Side-chain changes in a minibinder against a ModE family regulator

A tyrosine sits on a helix of the target, next to a pair of acidic residues, where two helices of the starting binder meet it. The target is a putative ModE family transcriptional regulator from Anaerococcus, and the binder is a 74-residue minibinder. All structures and outcomes here come from prediction, not from measurement.

Target sequence: MKKYKAKIKLVIKSDRTNFYGPGINELLLLIDEYQSTKEAAGAMGLSYSKALKIIKRCERELGFDIIKSQRGGADGGKSILTDEGRKIMTAYKDFNNEVNEDLEEKFNKYFSFLDKN

Starting binder: SAEERFQEAKEHNLRVFQRLYREDRERRGGRDDDEDLISNGRPSFATEADARAFFRANRRLTRALAEYDAAEAQ

The two are predicted to dock like this:
């Protein structure tokens, strides 16, 4: 049984700033599930204004919206992912999974000497 | 109704998720700042019971949403 493994936090950046990583990806997943930015932020223990700020930063760096309002339901409007937002969320999931698979392989390649006992 | 079950699932999730996200943030020494939010997603769990509670609540929410969406389409 292996004693050690590598771990990274995969963050995407522009020349200006970091704008997408595990946290915002989780926020988008929860928005998709709650159909509400406010409730999704609440579930993560974040203020609504903080969640909006991070979403806007991400949208600015991407050049397109990832969340939109949609009217409907008895509770008034709701927040949903745009098609572009869903594509980004899906792409990040696949990217992150592939990176972590490669990370495990490379960690074993370079650190297998830690398992020699 | 499907809508009522969806609201109940969201309320249950809120209680479970808020606790687990907060506890994880505290354990890793994190702050509520922009870089912490970008970098830190789904919580690490202190116990297997916490992990089970998180994923059970998530499955309940996903199921309730699918039921709600189906009812809306009709």
């Amino acid at each position: 049984m292996k004693k050690y493994k590598a771990k990274i936090k995969l963050v995407i950046k522009s020349d200006r700033t970091n704008f997408y990583g595990p946290g915002i990806n989780e926020l988008l997943l929860l928005i998709d599930e709650y159909q509400s930015t406010k409730e999704a932020a609440g579930a993560m223990g974040l203020s609504y204004s903080k969640a909006l700020k991070i979403i806007k930063r991400c949208e600015r760096e991407l050049g397109f919206d990832i969340i939109k309002s949609q009217r409907g339901g008895a509770d008034g409007g709701k927040s949903i992912l745009t098609d572009e937002g869903r594509k980004i969320m899906t792409a990040y999931k696949d990217f992150n999974n592939e990176v972590n698979e490669d990370l495990e392989e490379k960690f074993n390649k370079y650190f297998s000497f830690l398992d020699k006992n | 109704s499907a809508e009522e079950r969806f609201q109940e699932a969201k309320e249950h999730n809120l209680r479970v998720f808020q606790r687990l996200y907060r506890e994880d943030r505290e354990r890793r020494g994190g702050r509520d700042d922009d870089e912490d939010l970008i970098s830190n997603g789904r919580p690490s769990f202190a116990t297997e019971a916490d992990a089970r509670a998180f994923f059970r609540a998530n499955r309940r929410l996903t199921r309730a949403l699918a039921e709600y969406d189906a009812a809306e389409a009709q």

That tyrosine is the target's Tyr34, met by the binder's first and third helices. The binder's second helix lies against the target's Ile54 and its basic neighbors Lys50, Lys53 and Arg57. Each candidate changes only the binder and is built on the baseline, the best design so far.

The first candidate combines Q18Y, E35N and Y68S. Binder Gln18 hydrogen-bonds to the backbone of target Gly42, binder Glu35 pairs with target Asn18 and Arg57, and binder Tyr68 grazes target Gln35. The model says these changes greatly weaken the interface. No reliable pose emerges. Lost polar contacts may be responsible, but no single change can be blamed, and the start remains the baseline.

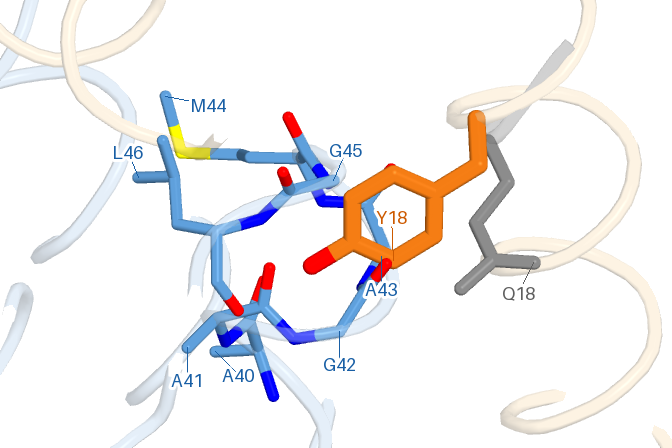
Q18Y laid onto the earlier pose near target Gly42, Ala43 and Met44, with the old side chain gray, the new one orange and target residues blue. The close-ups each come from a single predicted structure, whose polar contacts are dashed; the description keeps to bonds found in a majority of the models.

D34Y replaces a second-helix aspartate that forms salt bridges with target Lys50, Lys53 and Arg57. The predicted result is a probable wash, so the baseline stays. The tyrosine rests against target Ile54 and hydrogen-bonds to Arg57, while binder Asp32 picks up target Lys50. These contacts may offset the lost charge pairs.

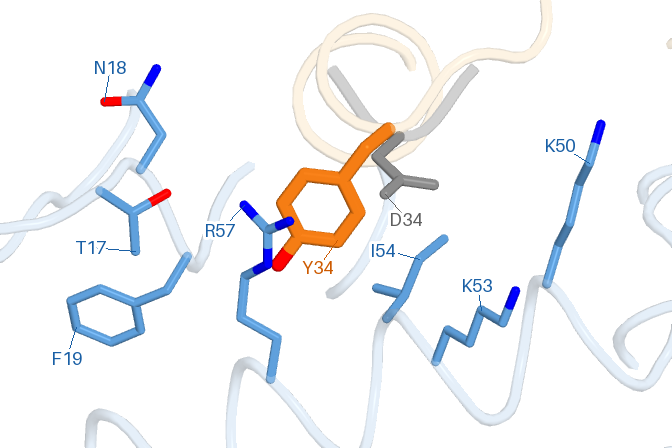
D34Y beside target Lys50, Lys53, Ile54 and Arg57.

S39E, G41P and N58R alter lightly engaged positions: binder Ser39 and Gly41 skim target Pro22 and Gly23, and binder Asn58 skims target Glu33. Applied to the baseline, the set is predicted to strongly disfavor binding and is dropped. The binder cannot be placed with confidence. Proline might distort a loop that needs glycine's flexibility, though that change is not isolated.

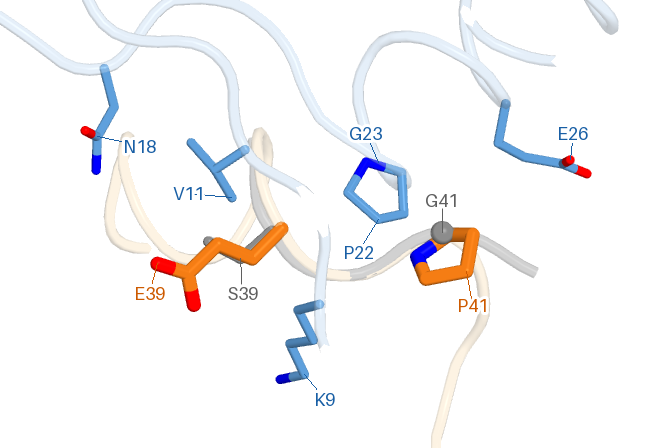
S39E and G41P near target Lys9, Pro22, Gly23 and Glu26.

R42E reverses the charge of a loop arginine that forms a salt bridge with target Glu26. With R42E, the modelled complex seems about as tightly bound, and the baseline is unchanged. The glutamate hardly meets Glu26, which suggests that the original bridge contributes little.

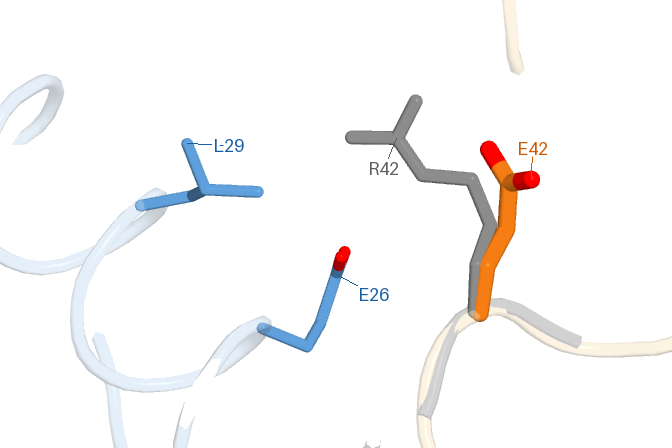
R42E near target Glu26 and Leu29.

I38R, R42Y and L61K come together. Binder Ile38 nestles against target Phe19, Tyr20 and Ile54, binder Arg42 pairs with target Glu26, and binder Leu61 lies on target Glu33 and Tyr34. The mutant is expected to bind far less avidly than the baseline and is set aside. It has no dependable pose. Putting charges where nonpolar side chains were packed is a plausible cost.

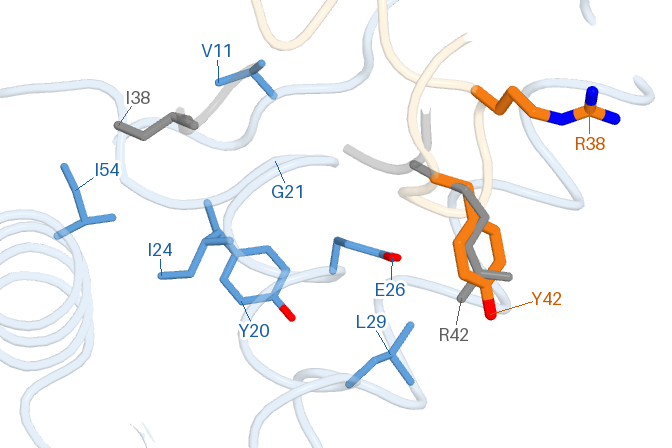
I38R and R42Y laid onto the earlier pose near target Tyr20, Ile24, Glu26 and Ile54.

Next are S39E, T62R and L65K. Binder Ser39 brushes target Lys9, and on the third helix Thr62 brushes target Glu33 while Leu65 rests on target Glu33 and Gln35. What the trio does to predicted binding is strengthen it, making this the new baseline. Binder Arg62 forms a salt bridge with target Glu33, binder Lys65 extends to target Asp32, and position 39 stays peripheral. The new charge pair may help, but the credit belongs to the set.

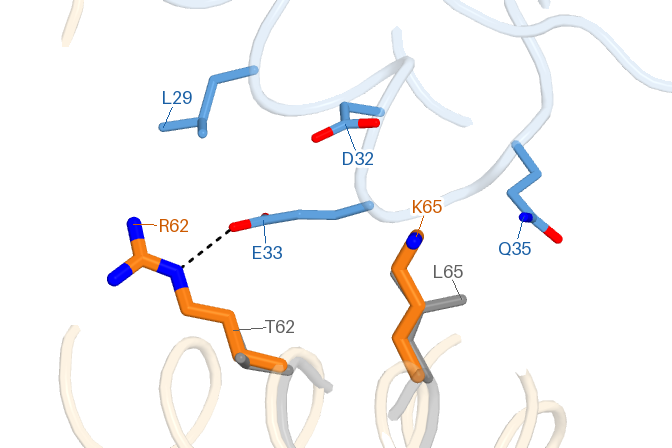
L65K and T62R beside target Asp32, Glu33 and Gln35.

K10R changes a first-helix lysine that lies against target Tyr34 and Glu39 and forms a salt bridge with the latter. The model says K10R weakens the interface, so lysine stays. Arginine keeps the bridge but no longer packs against that glutamate, and binder Asn13 loses its packing against target Tyr34. Shape seems to matter here as well as charge.

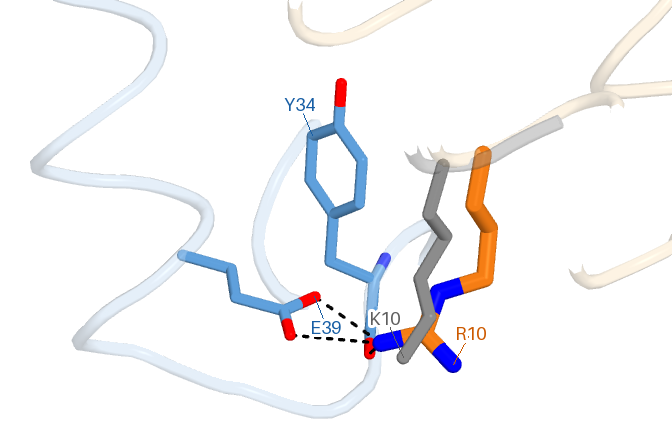
K10R beside target Tyr34 and Glu39.

I38G removes a second-helix side chain that, in this baseline, sits against target Tyr20 and Ile24. The prediction is a probable impairment, and a large one, so isoleucine is kept. Glycine loses that packing and the backbone hydrogen bond to target Gly23. It likely leaves a hydrophobic patch uncovered and may also loosen the helix.

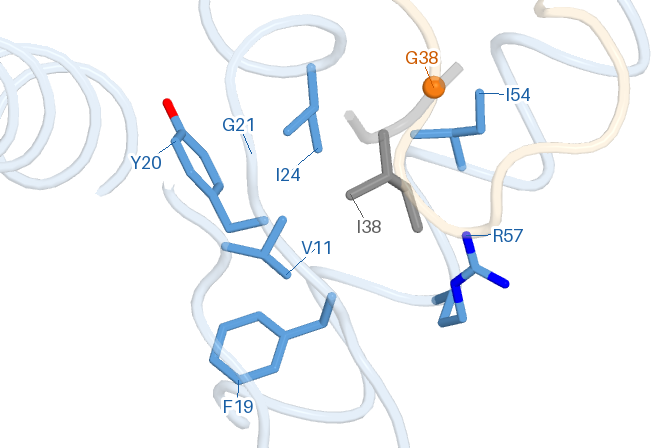
I38G among target Phe19, Tyr20, Ile24 and Ile54.

K65L restores leucine where the binder's lysine touches target Asp32, Glu33 and Gln35. Applied to the baseline, K65L favors binding in the model and is carried forward. Leucine covers target Glu33 and Gln35, and elsewhere binder Asp32 pairs with target Lys50. The lysine made no salt bridge despite its acidic surroundings, so nonpolar packing may serve better. The earlier gain probably came from S39E, T62R or both.

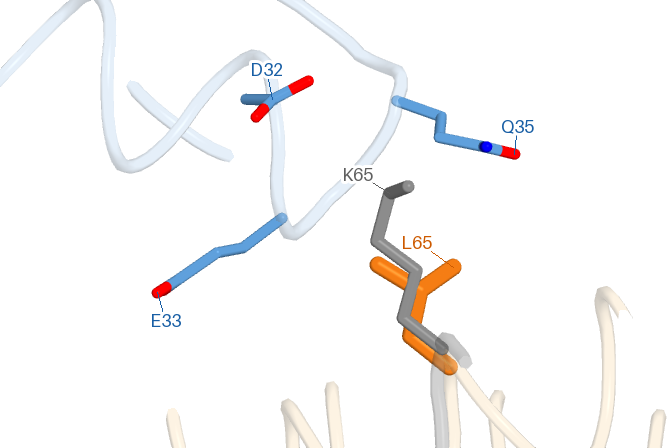
K65L beside target Asp32, Glu33 and Gln35.

E4R, E35D and R42P follow. Binder Glu4 has no lasting target contact, binder Glu35 engages target Asn18 and Arg57, and binder Arg42 leans on target Glu26. With these changes, the modelled complex seems much more loosely bound, and none is kept. The shorter aspartate holds Arg57 but loses Asn18, while proline still touches Glu26. Reduced reach or a constrained loop could contribute, though the contacts do not fully explain so large a drop.

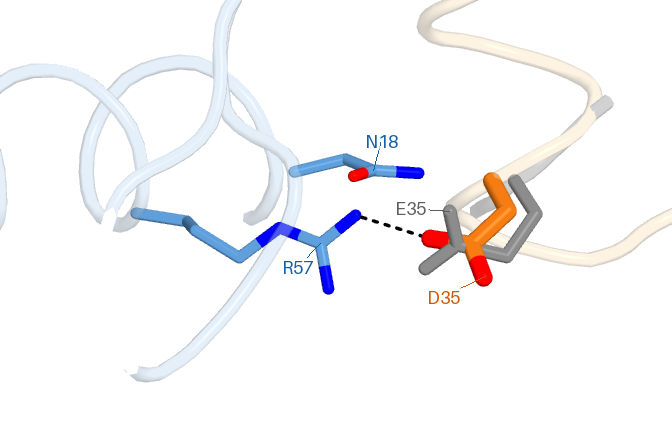
E35D beside target Asn18 and Arg57.

Y21E replaces a first-helix tyrosine that hydrogen-bonds to target Glu26 and lies against target Met44. The mutant is predicted to bind far less avidly than the baseline, which stands. No trustworthy pose results. The change probably gives up ring packing while bringing a negative charge close to Glu26.

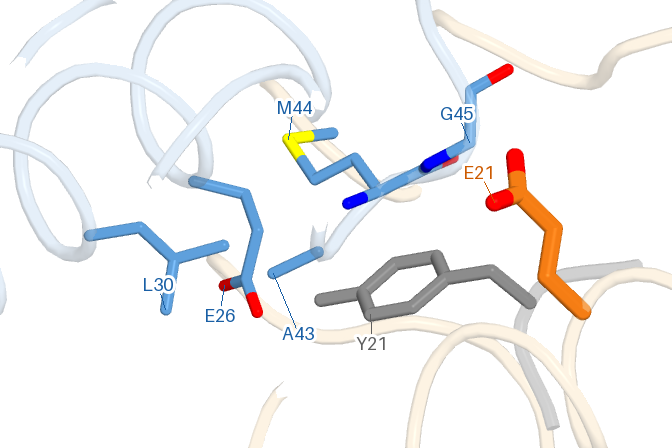
Y21E laid onto the earlier pose near target Glu26, Leu30 and Met44.

Y21L changes the same tyrosine, together with D34Y and F54V. Binder Asp34 now pairs with target Lys50 and Lys53, and binder Phe54 grazes target Glu26. What the set does to computed binding is weaken it sharply, so it is discarded. Its placement is uncertain. Since D34Y alone was tolerated on an earlier baseline, suspicion falls on the loss of one or both aromatic rings.

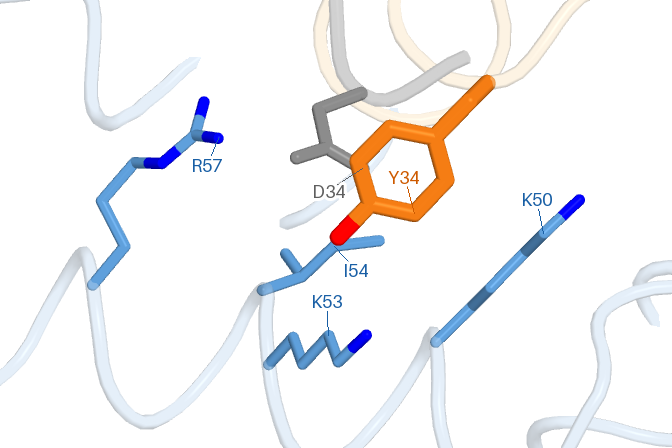
D34Y near target Lys50, Lys53, Ile54 and Arg57.

N58R, now alone, lengthens a third-helix residue that scarcely reaches target Glu33. The model says N58R strengthens the interface, and it joins the baseline. Arginine packs against target Leu29 and Glu33 and forms salt bridges with target Glu26 and Glu33. Greater reach likely helps, though this candidate cannot separate packing from charge. With S39E and N58R both accepted, G41P is the main suspect in the third candidate.

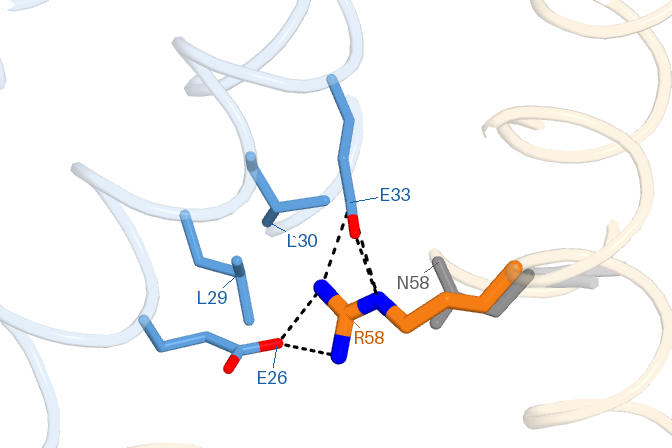
N58R beside target Glu26, Leu29 and Glu33.

Another candidate carries Q18M, E39D and R42K. Binder Gln18 holds target Gly42 and Ala43, while binder Glu39 and Arg42 only skim the target, near Lys9 and Glu26 respectively. The computed verdict is a probable severe impairment, and the baseline holds. There is no reliable pose to inspect. Methionine cannot donate glutamine's side-chain hydrogen bond, a plausible cause, although the two conservative changes may also matter.

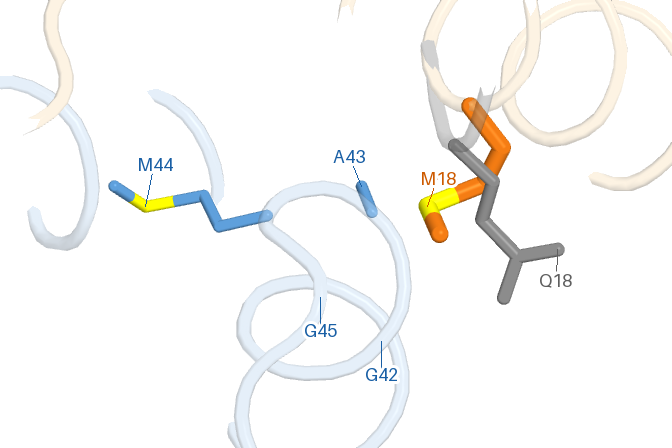
Q18M near target Gly42, Ala43 and Met44.

K10Y puts a ring in place of the lysine that lies on target Tyr34 and pairs with target Glu39. Applied to the baseline, it is predicted to strongly disfavor binding and is not kept. Tyrosine touches both residues but trades the salt bridge for a hydrogen bond, and binder Leu14 loses its backbone hydrogen bond to target Tyr34. Taken with K10R, this suggests a need for a side chain both slender and positive.

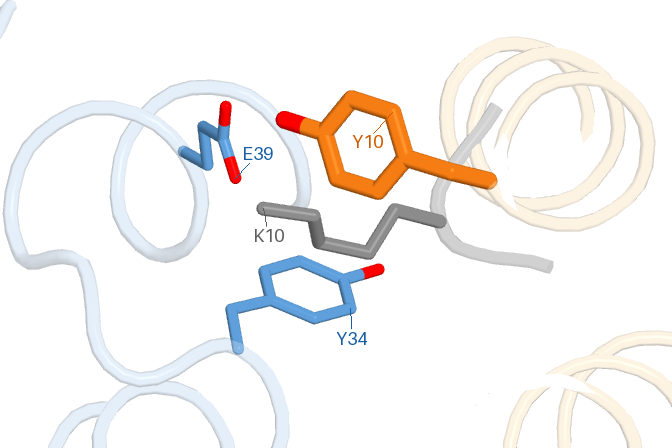
K10Y beside target Tyr34 and Glu39.

R58H replaces the arginine that bridges target Glu26 and Glu33 and covers target Leu29. With R58H, the predicted complex seems about as tightly bound, so arginine stays. Histidine loses the salt bridges but still packs against Leu29 and Glu33, hydrogen-bonding to the latter. Covering this surface appears to matter more than carrying a charge.

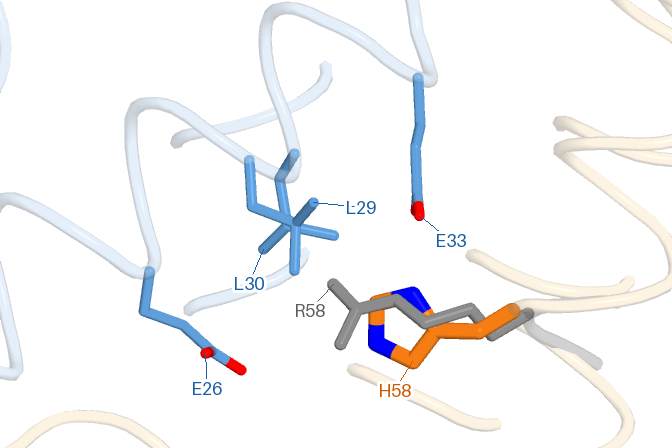
R58H beside target Glu26, Leu29 and Glu33.

F6Y, N13S and R58M are tried together. Binder Phe6 lightly touches target Glu33, Tyr34 and Gln35, binder Asn13 packs against and hydrogen-bonds to target Tyr34, and binder Arg58 spans target Glu26, Leu29 and Glu33. The mutant is expected to bind more avidly than the baseline and replaces it. Binder Tyr6 hydrogen-bonds to the target backbone at Glu33 and Tyr34, serine keeps the bond to Tyr34, and methionine retains the packing against Leu29 and Glu33. The added tyrosine hydroxyl is an attractive explanation, but no candidate isolates it.

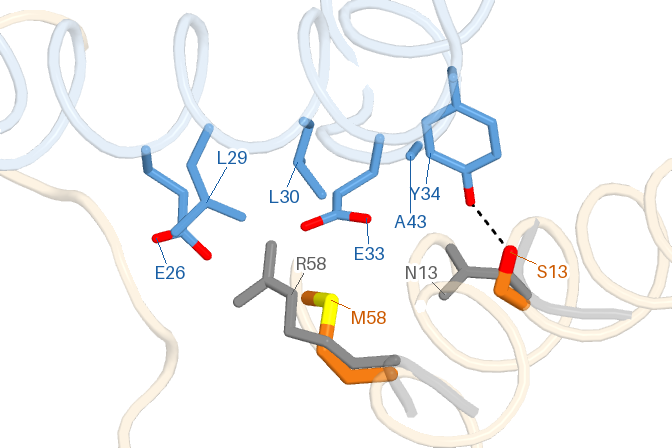
R58M and N13S near target Leu29, Leu30, Glu33 and Tyr34.

This is the best design overall. It differs from the start by F6Y, N13S, S39E, N58M and T62R, is predicted to bind far better, and has a confidently modelled interface.

Final binder: SAEERYQEAKEHSLRVFQRLYREDRERRGGRDDDEDLIENGRPSFATEADARAFFRAMRRLRRALAEYDAAEAQ

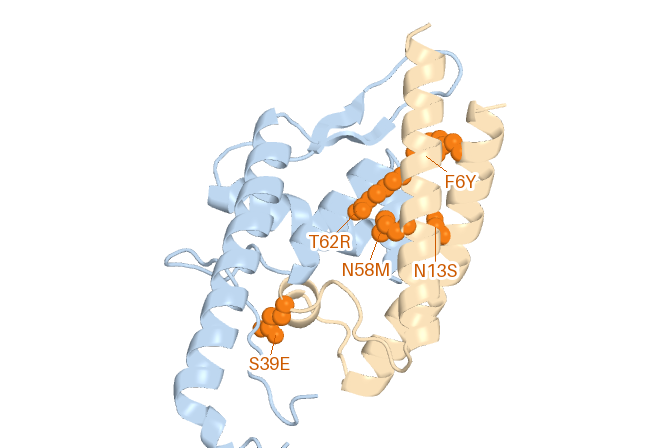
The whole final complex, with the target pale blue, the binder pale orange and side chains that differ from the start as orange spheres.

On the binder's first helix, the predictions favor lysine at position 10, facing target Tyr34 and Glu39, over arginine or tyrosine. They favor tyrosine at 21, against target Glu26 and Met44. On evidence from combined changes only, they also favor glutamine at 18 for the target backbone and hydroxyl groups at 6 and 13 around target Tyr34.

On the second helix, they favor a hydrophobic side chain such as isoleucine at 38 and, less certainly, a glutamate at 35 that reaches both target Asn18 and Arg57. On the third, they favor a residue at 58 large enough to cover target Leu29 and Glu33, leucine at 65, and probably arginine at 62. The salt bridges at binder positions 34 and 42 look replaceable. The predictions argue against removing the side chain at 38, placing an acid at 21 and, more tentatively, putting charges at 38 or 61 or proline in the loop at 41 or 42.